Interviewer: What is the target?

Designer: The C-terminal domain-containing Wadjet protein JetD, from a Gammaproteobacteria bacterium. The binder is an antibody Fv.

Interviewer: Here is the target sequence: MIKLTYWGDIDADGFFILNEVRKYAPAITSFMMDRAVLELYQSPMVMENHTLALKELTLLTEQEYELYKSLNTGLFSGNRLEQEKIPLQYVQTQLRQWICETQ

And the starting antibody: VH: EVQLVESGGGLVQPGRSLRLSCAASGFTLSSYAIHWVRQAPGKGLEWVSGIYAGGGYTDYADSVKGRFTISRDNAKNSLYLQMNSLRAEDTALYYCAKIDVGSSRKFELNYYWGQGTLVTVSS VL: DIQMTQSPSSLSASVGDRVTITCRASQSIGDYLNWFQHKPGKAPKLLIYGASNLASGVPSRFSGSGSGTDFTLTISSLQPEDFATYYCQQFPPNRPWTFGQGTKLEIK

Modelled complex:
């Protein structure tokens, strides 16, 4: 069975896209869009102006939605972490874990 | 229940040092951004300093940069503000504050504040 | 740093009046603006977040509007418990936090 996962920038738009993708792929998971990544990689985070009016995004998990809210309320040193700023070695480790867990 | 309790305020002479504490209960301090905000007598609110979740990233108002240091002790679940080279204009009621976004899908933004601790800098 | 300028600095009004307080940012902050109510001897209370969203437990007579640089807090029908000082705040994630100088609302 093919398991789908989504990996986007960790910001308000990334979570909005995940919510929209789940309308077509309800079982898709998120990959490396979690609090652990943000706590490790705050240094390359940037601050971008966004509309604070948060959407309900009903197709996010509880943990995904809590992070989406936290990004837009100043929990971390920035509100956007680009995928490209995460070291490749970390990505490879997380990908191997994901493959093991889905088999 | 979230609680923040400030302590360590008092009367101190200009040029001296003082350390404020903010004891947190009901949440893990290192998982949130926590800030110091002050109000001088007859004046408005002024943000002083913040420490962000996780890795100890900090920020300071220009008026205190180089003199004040915010820090966190995870074992005691406490926040500190080390205030060096105090000046008369640092006289204020000092609050610690936490942002809470609630647990529900309905977006709720709340601030949790302590009751403040008074610092008086006077010769 | 972003400067927040409130107008007026003080205001006298009667119970039942419609009250408007404005806040201007020195550069665009989108809608990253909060309004606080502060009464003597109490911690500040969040009224409006993100320019226009009513905080939990806040009466519906409070409303906020604006985006970019110009923001307004409105109290549609003033009540006795509304006498306080009101602050706008440029809000995280925009750093640093900056507050307006305050608007003191007094009973006429």
């Amino acid at each position: 069975m093919i398991k789908l996962t989504y990996w986007g920038d960790i910001d308000a738009d990334g979570f909005f896209i995940l919510n929209e993708v789940r309308k077509y792929a309800p079982a898709i998971t998120s990959f490396m869009m979690d609090r652990a990544v943000l706590e490790l990689y705050q240094s390359p985070m940037v601050m971008e102006n966004h509309t604070l009016a948060l959407k309900e995004l009903t197709l996010l998990t509880e943990q995904e939605y809590e992070l989406y809210k936290s990004l837009n309320t100043g929990l971390f040193s920035g509100n956007r972490l680009e995928q490209e700023k995460i070291p490749l070695q970390y990505v490879q480790t997380q990908l191997r874990q994901w493959i093991c867990e889905t088999q | 229940e979230v609680q923040l309790v400030e302590s360590g305020g008092g009367l101190v002479q200009p040029g001296r040092s003082l350390r404020l504490s903010c004891a947190a209960s009901g949440f893990t301090l290192s998982s949130y951004a926590i800030h110091w905000v002050r109000q001088a007598p007859g004046k408005g609110l002024e943000w002083v300093s913040g420490i962000y979740a996780g890795g100890g990233y900090t920020d300071y108002a220009d008026s205190v940069k180089g003199r004040f240091t915010i820090s966190r002790d995870n074992a005691k679940n406490s926040l500190y503000l080390q205030m060096n080279s105090l000046r008369a204009e640092d006289t204020a009621l000092y609050y610690c504050a936490k942002i809470d976004v609630g647990s529900s899908r309905k977006f709720e933004l709340n601030y949790y504040w302590g009751q403040g601790t008074l610092v008086t800098v006077s010769s | 740093d972003i400067q927040m300028t409130q107008s007026p600095s003080s205001l006298s009004a009667s119970v039942g009046d419609r009250v408007t307080i404005t806040c201007r940012a020195s550069q665009s902050i989108g809608d990253y603006l909060n309004w606080f109510q502060h009464k003597p001897g109490k911690a500040p209370k969040l009224l409006i977040y993100g320019a226009s969203n009513l905080a939990s437990g806040v009466p519906s007579r409070f409303s906020g509007s604006g985006s970019g640089t110009d923001f307004t807090l409105t109290i549609s029908s003033l009540q006795p418990e509304d006498f306080a000082t009101y602050y706008c705040q440029q809000f995280p994630p925009n750093r640093p936090w900056t507050f307006g100088q305050g608007t003191k609302l007094e009973i006429k």

Where is the site?

Designer: It spans helical residues such as Arg35, Glu39, Tyr65 and Lys69, and loops carrying Leu52, Thr73, Leu75 and Phe76. Target residues have no prefix, while H: and L: mark the heavy and light chains, each numbered sequentially. Every structure and binding outcome here is computed, not measured.

Interviewer: How do H:Arg105 to Val, L:Asp31 to Tyr and L:Arg95 to His affect the bound state?

Designer: It is predicted to be greatly destabilised, with no reliable placement of the antibody. In the starting design, our incumbent, H:Arg105 hydrogen-bonds to the backbone of Leu57, Leu60 and Thr61. Valine's side chain cannot do that, though the replaced light-chain residues also made backbone bonds, to Leu52 and Ser77.

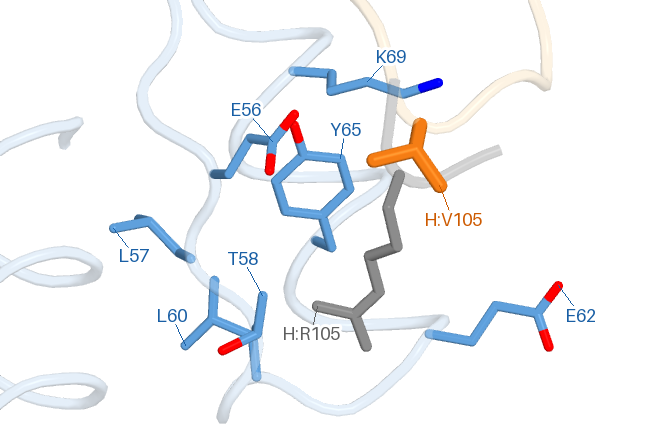
H:Arg105 to Val near Leu57, Leu60 and Tyr65, with the old side chain gray, the new one orange and target residues blue. In every panel, a dashed line is a polar contact in that particular model; the text goes by what most predictions agree on, which may be fewer bonds.

Interviewer: Say what H:Ala53 to Leu, H:Val101 to Phe and H:Gly102 to Pro do to the interaction.

Designer: Nothing notable; it holds in the model. H:Leu53 and H:Pro102 preserve their backbone hydrogen bonds, which may explain the tolerance. H:Phe101 reaches Leu75 but gives up a bond to Lys69. The incumbent stays.

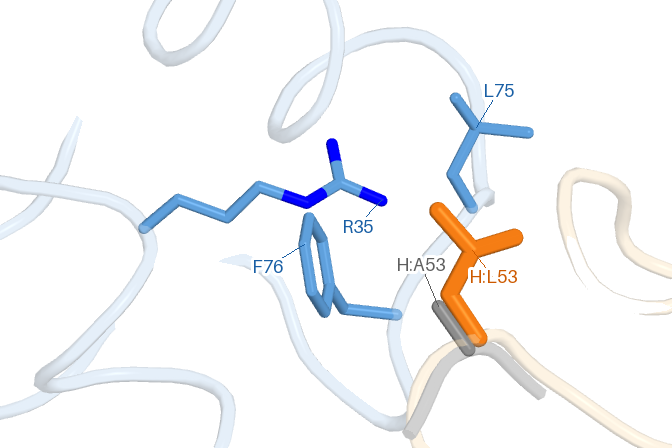
H:Ala53 to Leu beside Arg35, Leu75 and Phe76.

Interviewer: Would I regret ordering H:Ser31 to Asp, H:Ala33 to Val and L:Pro93 to Glu?

Designer: Probably; predicted binding gets worse, and the docking is uncertain. H:Ser31 bonded to Arg35 through its backbone, H:Ala33 touched Leu75, and L:Pro93 lay against Met47 and Asn79. Added bulk or charge might fit poorly, but I can't single out a mutation.

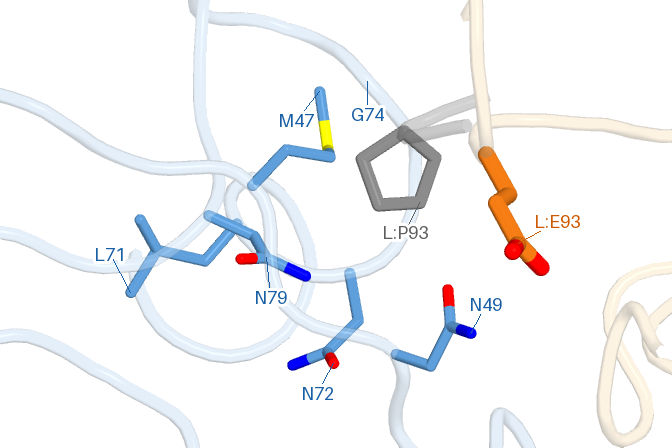
L:Pro93 to Glu near Met47 and Asn79, overlaid on the incumbent's pose.

Interviewer: Is a candidate with H:Ser103 to Pro, H:Arg105 to Ser and L:Pro93 to Glu predicted to bind more strongly?

Designer: No, far more weakly, and no convincing complex emerges. H:Ser103 only grazed Lys69, but proline could distort its loop. Serine at H:105 is probably too short for arginine's backbone partners, and L:Glu93 again replaces the proline beside Met47.

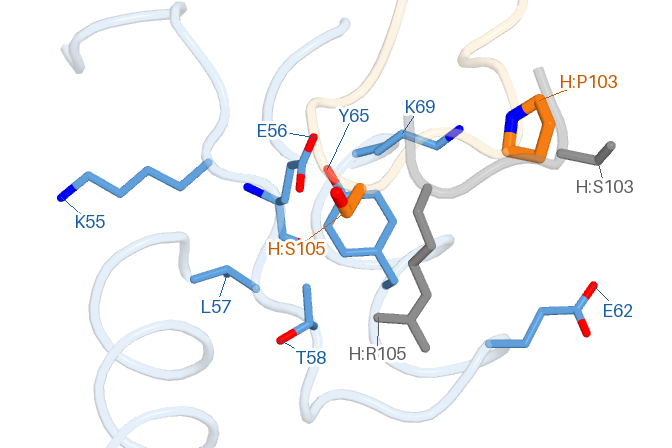
H:Arg105 to Ser and H:Ser103 to Pro near Leu57, Tyr65 and Lys69, overlaid on the incumbent's pose.

Interviewer: What becomes of the bound state with H:Tyr32 to Arg, L:Tyr49 to Thr and L:Arg95 to Val?

Designer: Its computed stability is about the same, so the incumbent remains. H:Arg32 trades contact with Leu75 for a place near the like-charged Arg35. L:Val95 lets go of Met47 and Ser77, and framework position L:49 has no lasting contact either way. The lost contacts seem dispensable here.

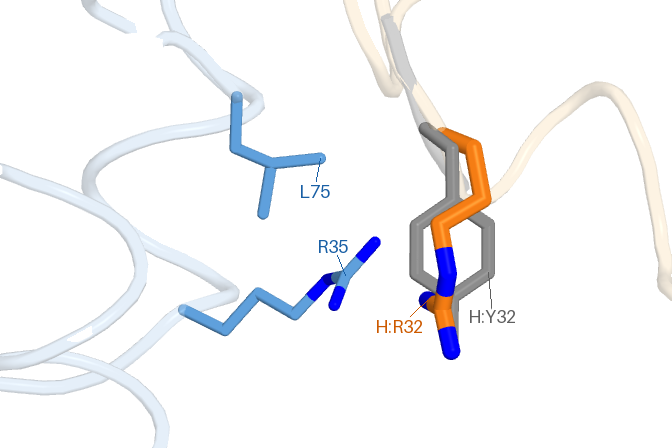
H:Tyr32 to Arg beside Arg35 and Leu75.

Interviewer: What do H:Tyr52 to Leu, H:Arg105 to Tyr and L:Phe91 to Arg do to the interaction?

Designer: They are predicted to loosen it severely, leaving the pose unresolved. H:Tyr52 rested against Phe76 and Ser77, and L:Phe91 against Leu52 and Thr73. Both rings disappear along with the arginine's hydrogen bonding, so any of these could matter.

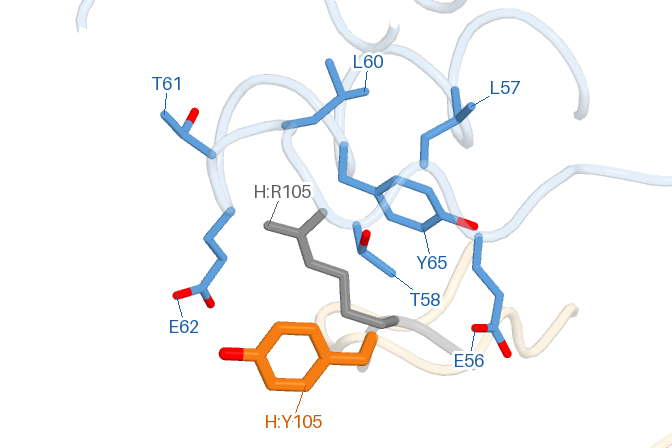
H:Arg105 to Tyr near Leu57, Leu60 and Tyr65, overlaid on the incumbent's pose.

Interviewer: Are H:Ser31 to Ala, H:Ser104 to Asp and L:Tyr32 to Gln an order I'd regret?

Designer: Not really; expected binding is about unchanged, and the incumbent stands. H:Ala31 and H:Asp104 still bond to Arg35 and Lys69 through their backbones. L:Gln32 loses the ring's contact with Thr51 and Leu52 but bonds to the His50 backbone, perhaps an even trade.

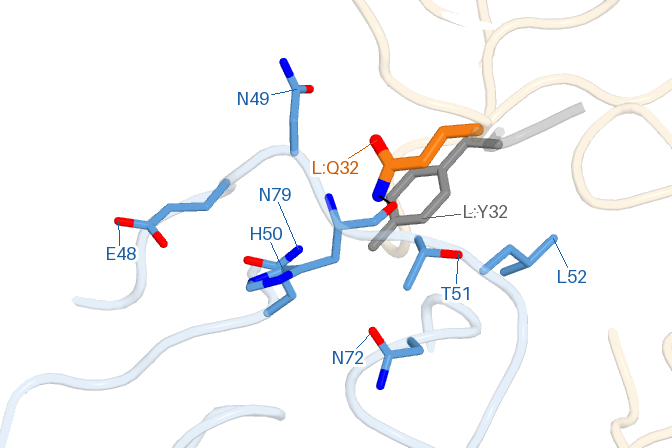
L:Tyr32 to Gln beside His50, Thr51 and Leu52.

Interviewer: Do H:Tyr52 to Glu, H:Ser103 to Glu and L:Gly50 to Leu strengthen predicted binding?

Designer: No, it appears far weaker, with no trustworthy pose. A carboxylate seems a poor substitute for the ring against Phe76. H:Ser103 and L:Gly50 only brushed Lys69 and Leu52, though larger residues there could also interfere.

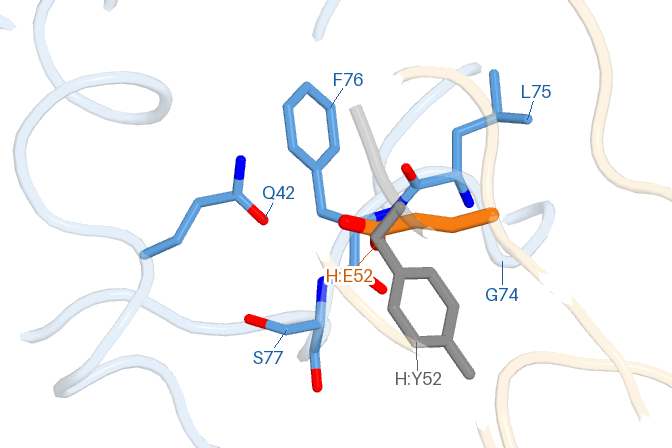
H:Tyr52 to Glu beside Leu75, Phe76 and Ser77.

Interviewer: How would you characterise the bound state with H:Gly54 to Tyr, H:Leu109 to Phe and L:Pro93 to Arg?

Designer: It is stabilised in the prediction, making this the new incumbent. H:Gly54 hardly reached Gln42, whereas tyrosine lies across Arg35, Glu39 and Phe76. H:Phe109 keeps the Thr73 contact, and L:Arg93 swaps Met47 and Asn79 for Asn49. The added ring at H:54 is a plausible cause, though it isn't isolated.

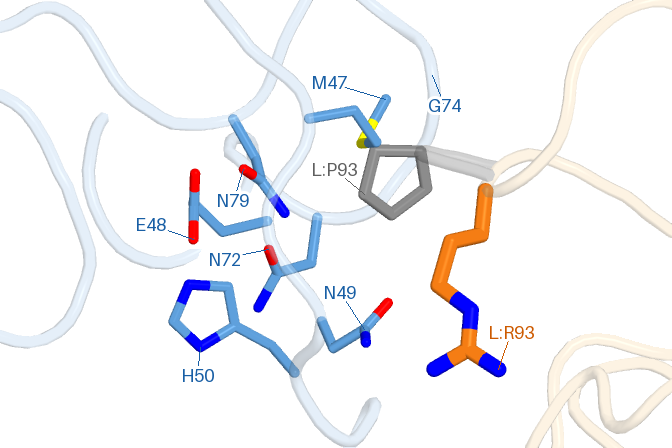
L:Pro93 to Arg near Met47, Asn49 and Asn79.

Interviewer: Say how H:Ala53 to Leu, H:Tyr54 to Leu and H:Gly102 to Pro change the interaction.

Designer: They loosen it in the model, so none is kept. H:Leu54 still touches Glu39 and Phe76 but misses Arg35. The backbone bond to Gln42 shifts from H:53 to H:54, while H:Pro102 retains its bond to Lys69. The other two mutations were tolerated in an earlier background, so I suspect the lost tyrosine.

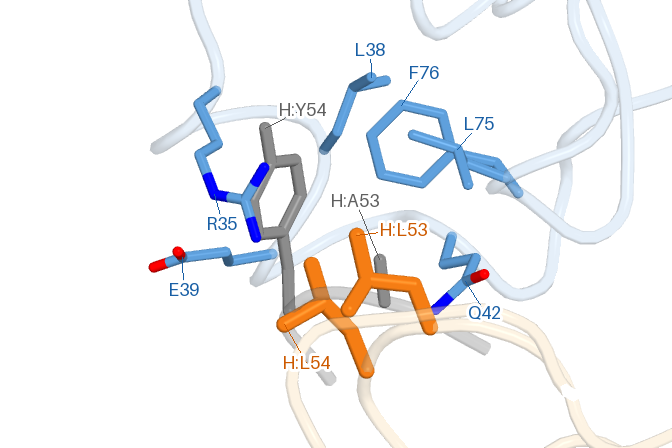
H:Tyr54 to Leu and H:Ala53 to Leu near Arg35, Glu39 and Phe76.

Interviewer: Would I be sorry to order H:Ser31 to Gly, H:Gly102 to Lys and H:Ser104 to Asp?

Designer: Probably; predicted binding is much worse, and the complex is poorly defined. H:Ser31 was only skimming Arg35, while H:Gly102 and H:Ser104 held Lys69 through their backbones. H:Asp104 was tolerated before, so repulsion between H:Lys102 and Lys69 is one possible explanation.

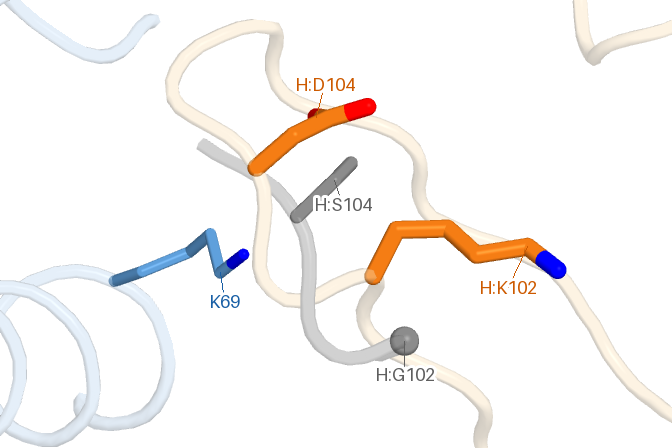
H:Ser104 to Asp and H:Gly102 to Lys around Lys69.

Interviewer: Is the variant with H:Tyr57 to Leu, H:Val101 to Ile and L:Tyr32 to Arg predicted to bind more strongly?

Designer: Yes, much more strongly, and it becomes the incumbent. H:Ile101 keeps valine's contacts with Lys69, Thr73 and Leu75 and adds Ser70, suggesting a fuller fit. H:Leu57 stays against Gln42 and Ser43 without tyrosine's hydrogen bonds. L:Arg32 leaves His50 and Leu52 and bonds to Asn49. H:Lys106 also gains a backbone bond to Lys69. The credit belongs to the set.

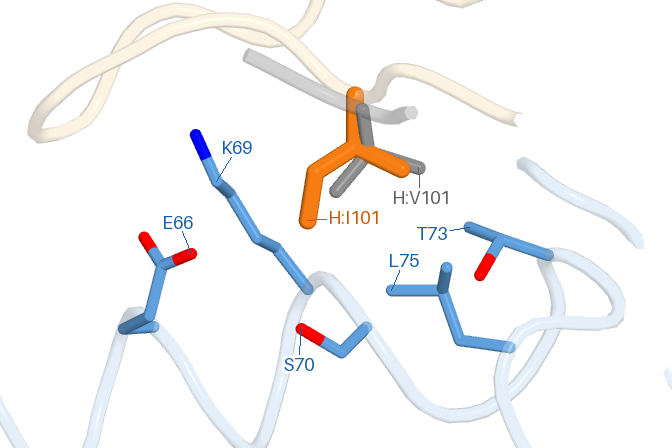
H:Val101 to Ile among Lys69, Ser70, Thr73 and Leu75.

Interviewer: What impact do H:Tyr54 to Asn, H:Ser104 to Ala and L:Tyr49 to Ile have on the bound state?

Designer: The prediction is strong destabilisation. H:Asn54 hydrogen-bonds to Glu39 but abandons Arg35, Leu38 and Phe76. H:Ala104 keeps its backbone bond to Lys69, while L:Ile49 loses a contact that tyrosine had by now formed with Leu52. I infer that a polar bond cannot replace the broad ring at H:54, although L:49 may contribute.

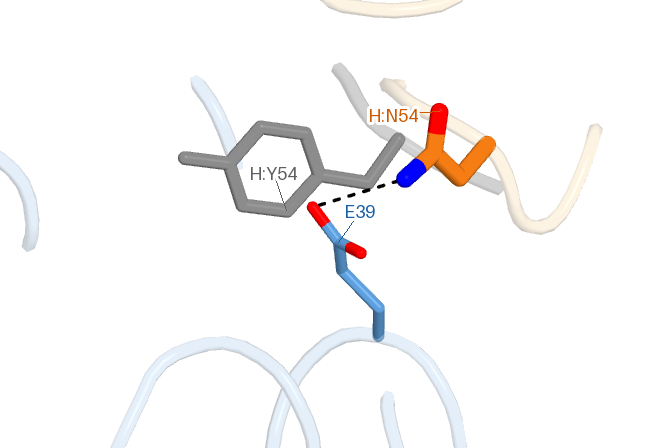
H:Tyr54 to Asn beside Glu39, with the incumbent overlaid on the candidate's pose.

Interviewer: And the interaction with H:Ile99 to Thr, H:Phe109 to Leu and L:Pro92 to Asn?

Designer: It tightens in the model, giving a new incumbent. H:Thr99 keeps Leu75 but loses Gly74, the restored H:Leu109 still meets Thr73, and L:Asn92 just reaches Met47. Elsewhere, H:Phe107 and L:Asp31 pick up Leu52 as L:Tyr49 releases it. These contacts don't clearly explain the gain.

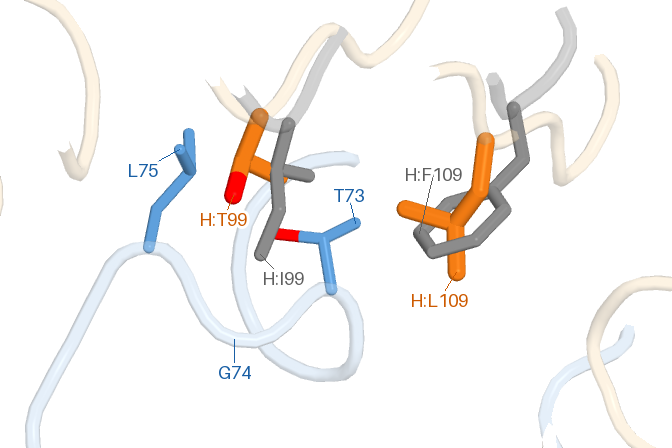
H:Ile99 to Thr and H:Phe109 to Leu near Thr73, Gly74 and Leu75.

Interviewer: Would I regret H:Tyr52 to Met, H:Ser103 to Thr and L:Phe91 to Leu?

Designer: Probably; computed binding falls sharply, and no dependable pose remains. H:Tyr52 covered Leu75, Phe76 and Ser77, L:Phe91 met Thr73, and H:Ser103 was marginal at Lys69. Both ring replacements are hydrophobic, which suggests that shape matters too.

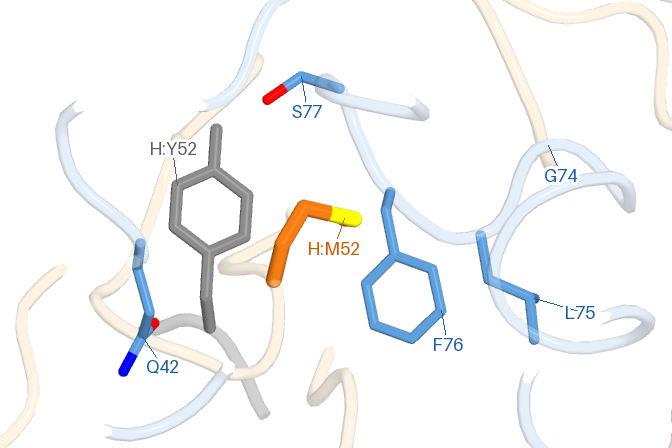
H:Tyr52 to Met beside Leu75, Phe76 and Ser77.

Interviewer: Which design is best overall?

Designer: The incumbent, carrying H:Tyr54, H:Leu57, H:Thr99, H:Ile101, L:Arg32, L:Asn92 and L:Arg93. It is predicted to bind far better than the start, with a confidently modelled interface.

Its sequence is: VH: EVQLVESGGGLVQPGRSLRLSCAASGFTLSSYAIHWVRQAPGKGLEWVSGIYAYGGLTDYADSVKGRFTISRDNAKNSLYLQMNSLRAEDTALYYCAKTDIGSSRKFELNYYWGQGTLVTVSS VL: DIQMTQSPSSLSASVGDRVTITCRASQSIGDRLNWFQHKPGKAPKLLIYGASNLASGVPSRFSGSGSGTDFTLTISSLQPEDFATYYCQQFNRNRPWTFGQGTKLEIK

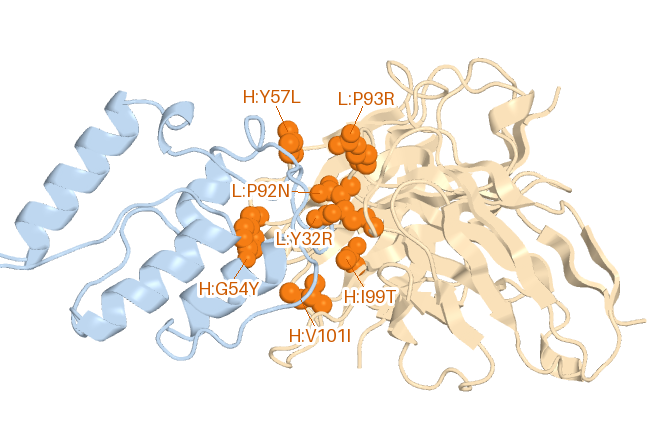
The whole final complex, with the target pale blue, the binder pale orange and side chains that differ from the start as orange spheres.

Interviewer: So what does this target want?

Designer: The predictions favor aromatic cover around Leu75 and Phe76, from H:Tyr52 and from H:Tyr54, which extends to Arg35, Leu38 and Glu39. They favor a branched hydrophobic residue at H:101, with backbone bonds from H:101, H:102 and H:104 to Lys69. H:Arg105 supplies a long, positive side chain, which in the final model bonds to the Glu56 backbone and forms a salt bridge with Glu62. H:Phe107, H:Leu109 and L:Phe91 surround Thr73. Leucine suffices at H:57, and L:Arg32 ends up touching Met47 and Leu52 and bonding to Asn72.

They disfavor replacing H:Tyr52, H:Arg105 or L:Phe91, shrinking H:Tyr54, and possibly placing positive charge at H:102. Every candidate that changed H:Ser103 also fared badly. Mutations always came in groups, so each of these preferences is an inference.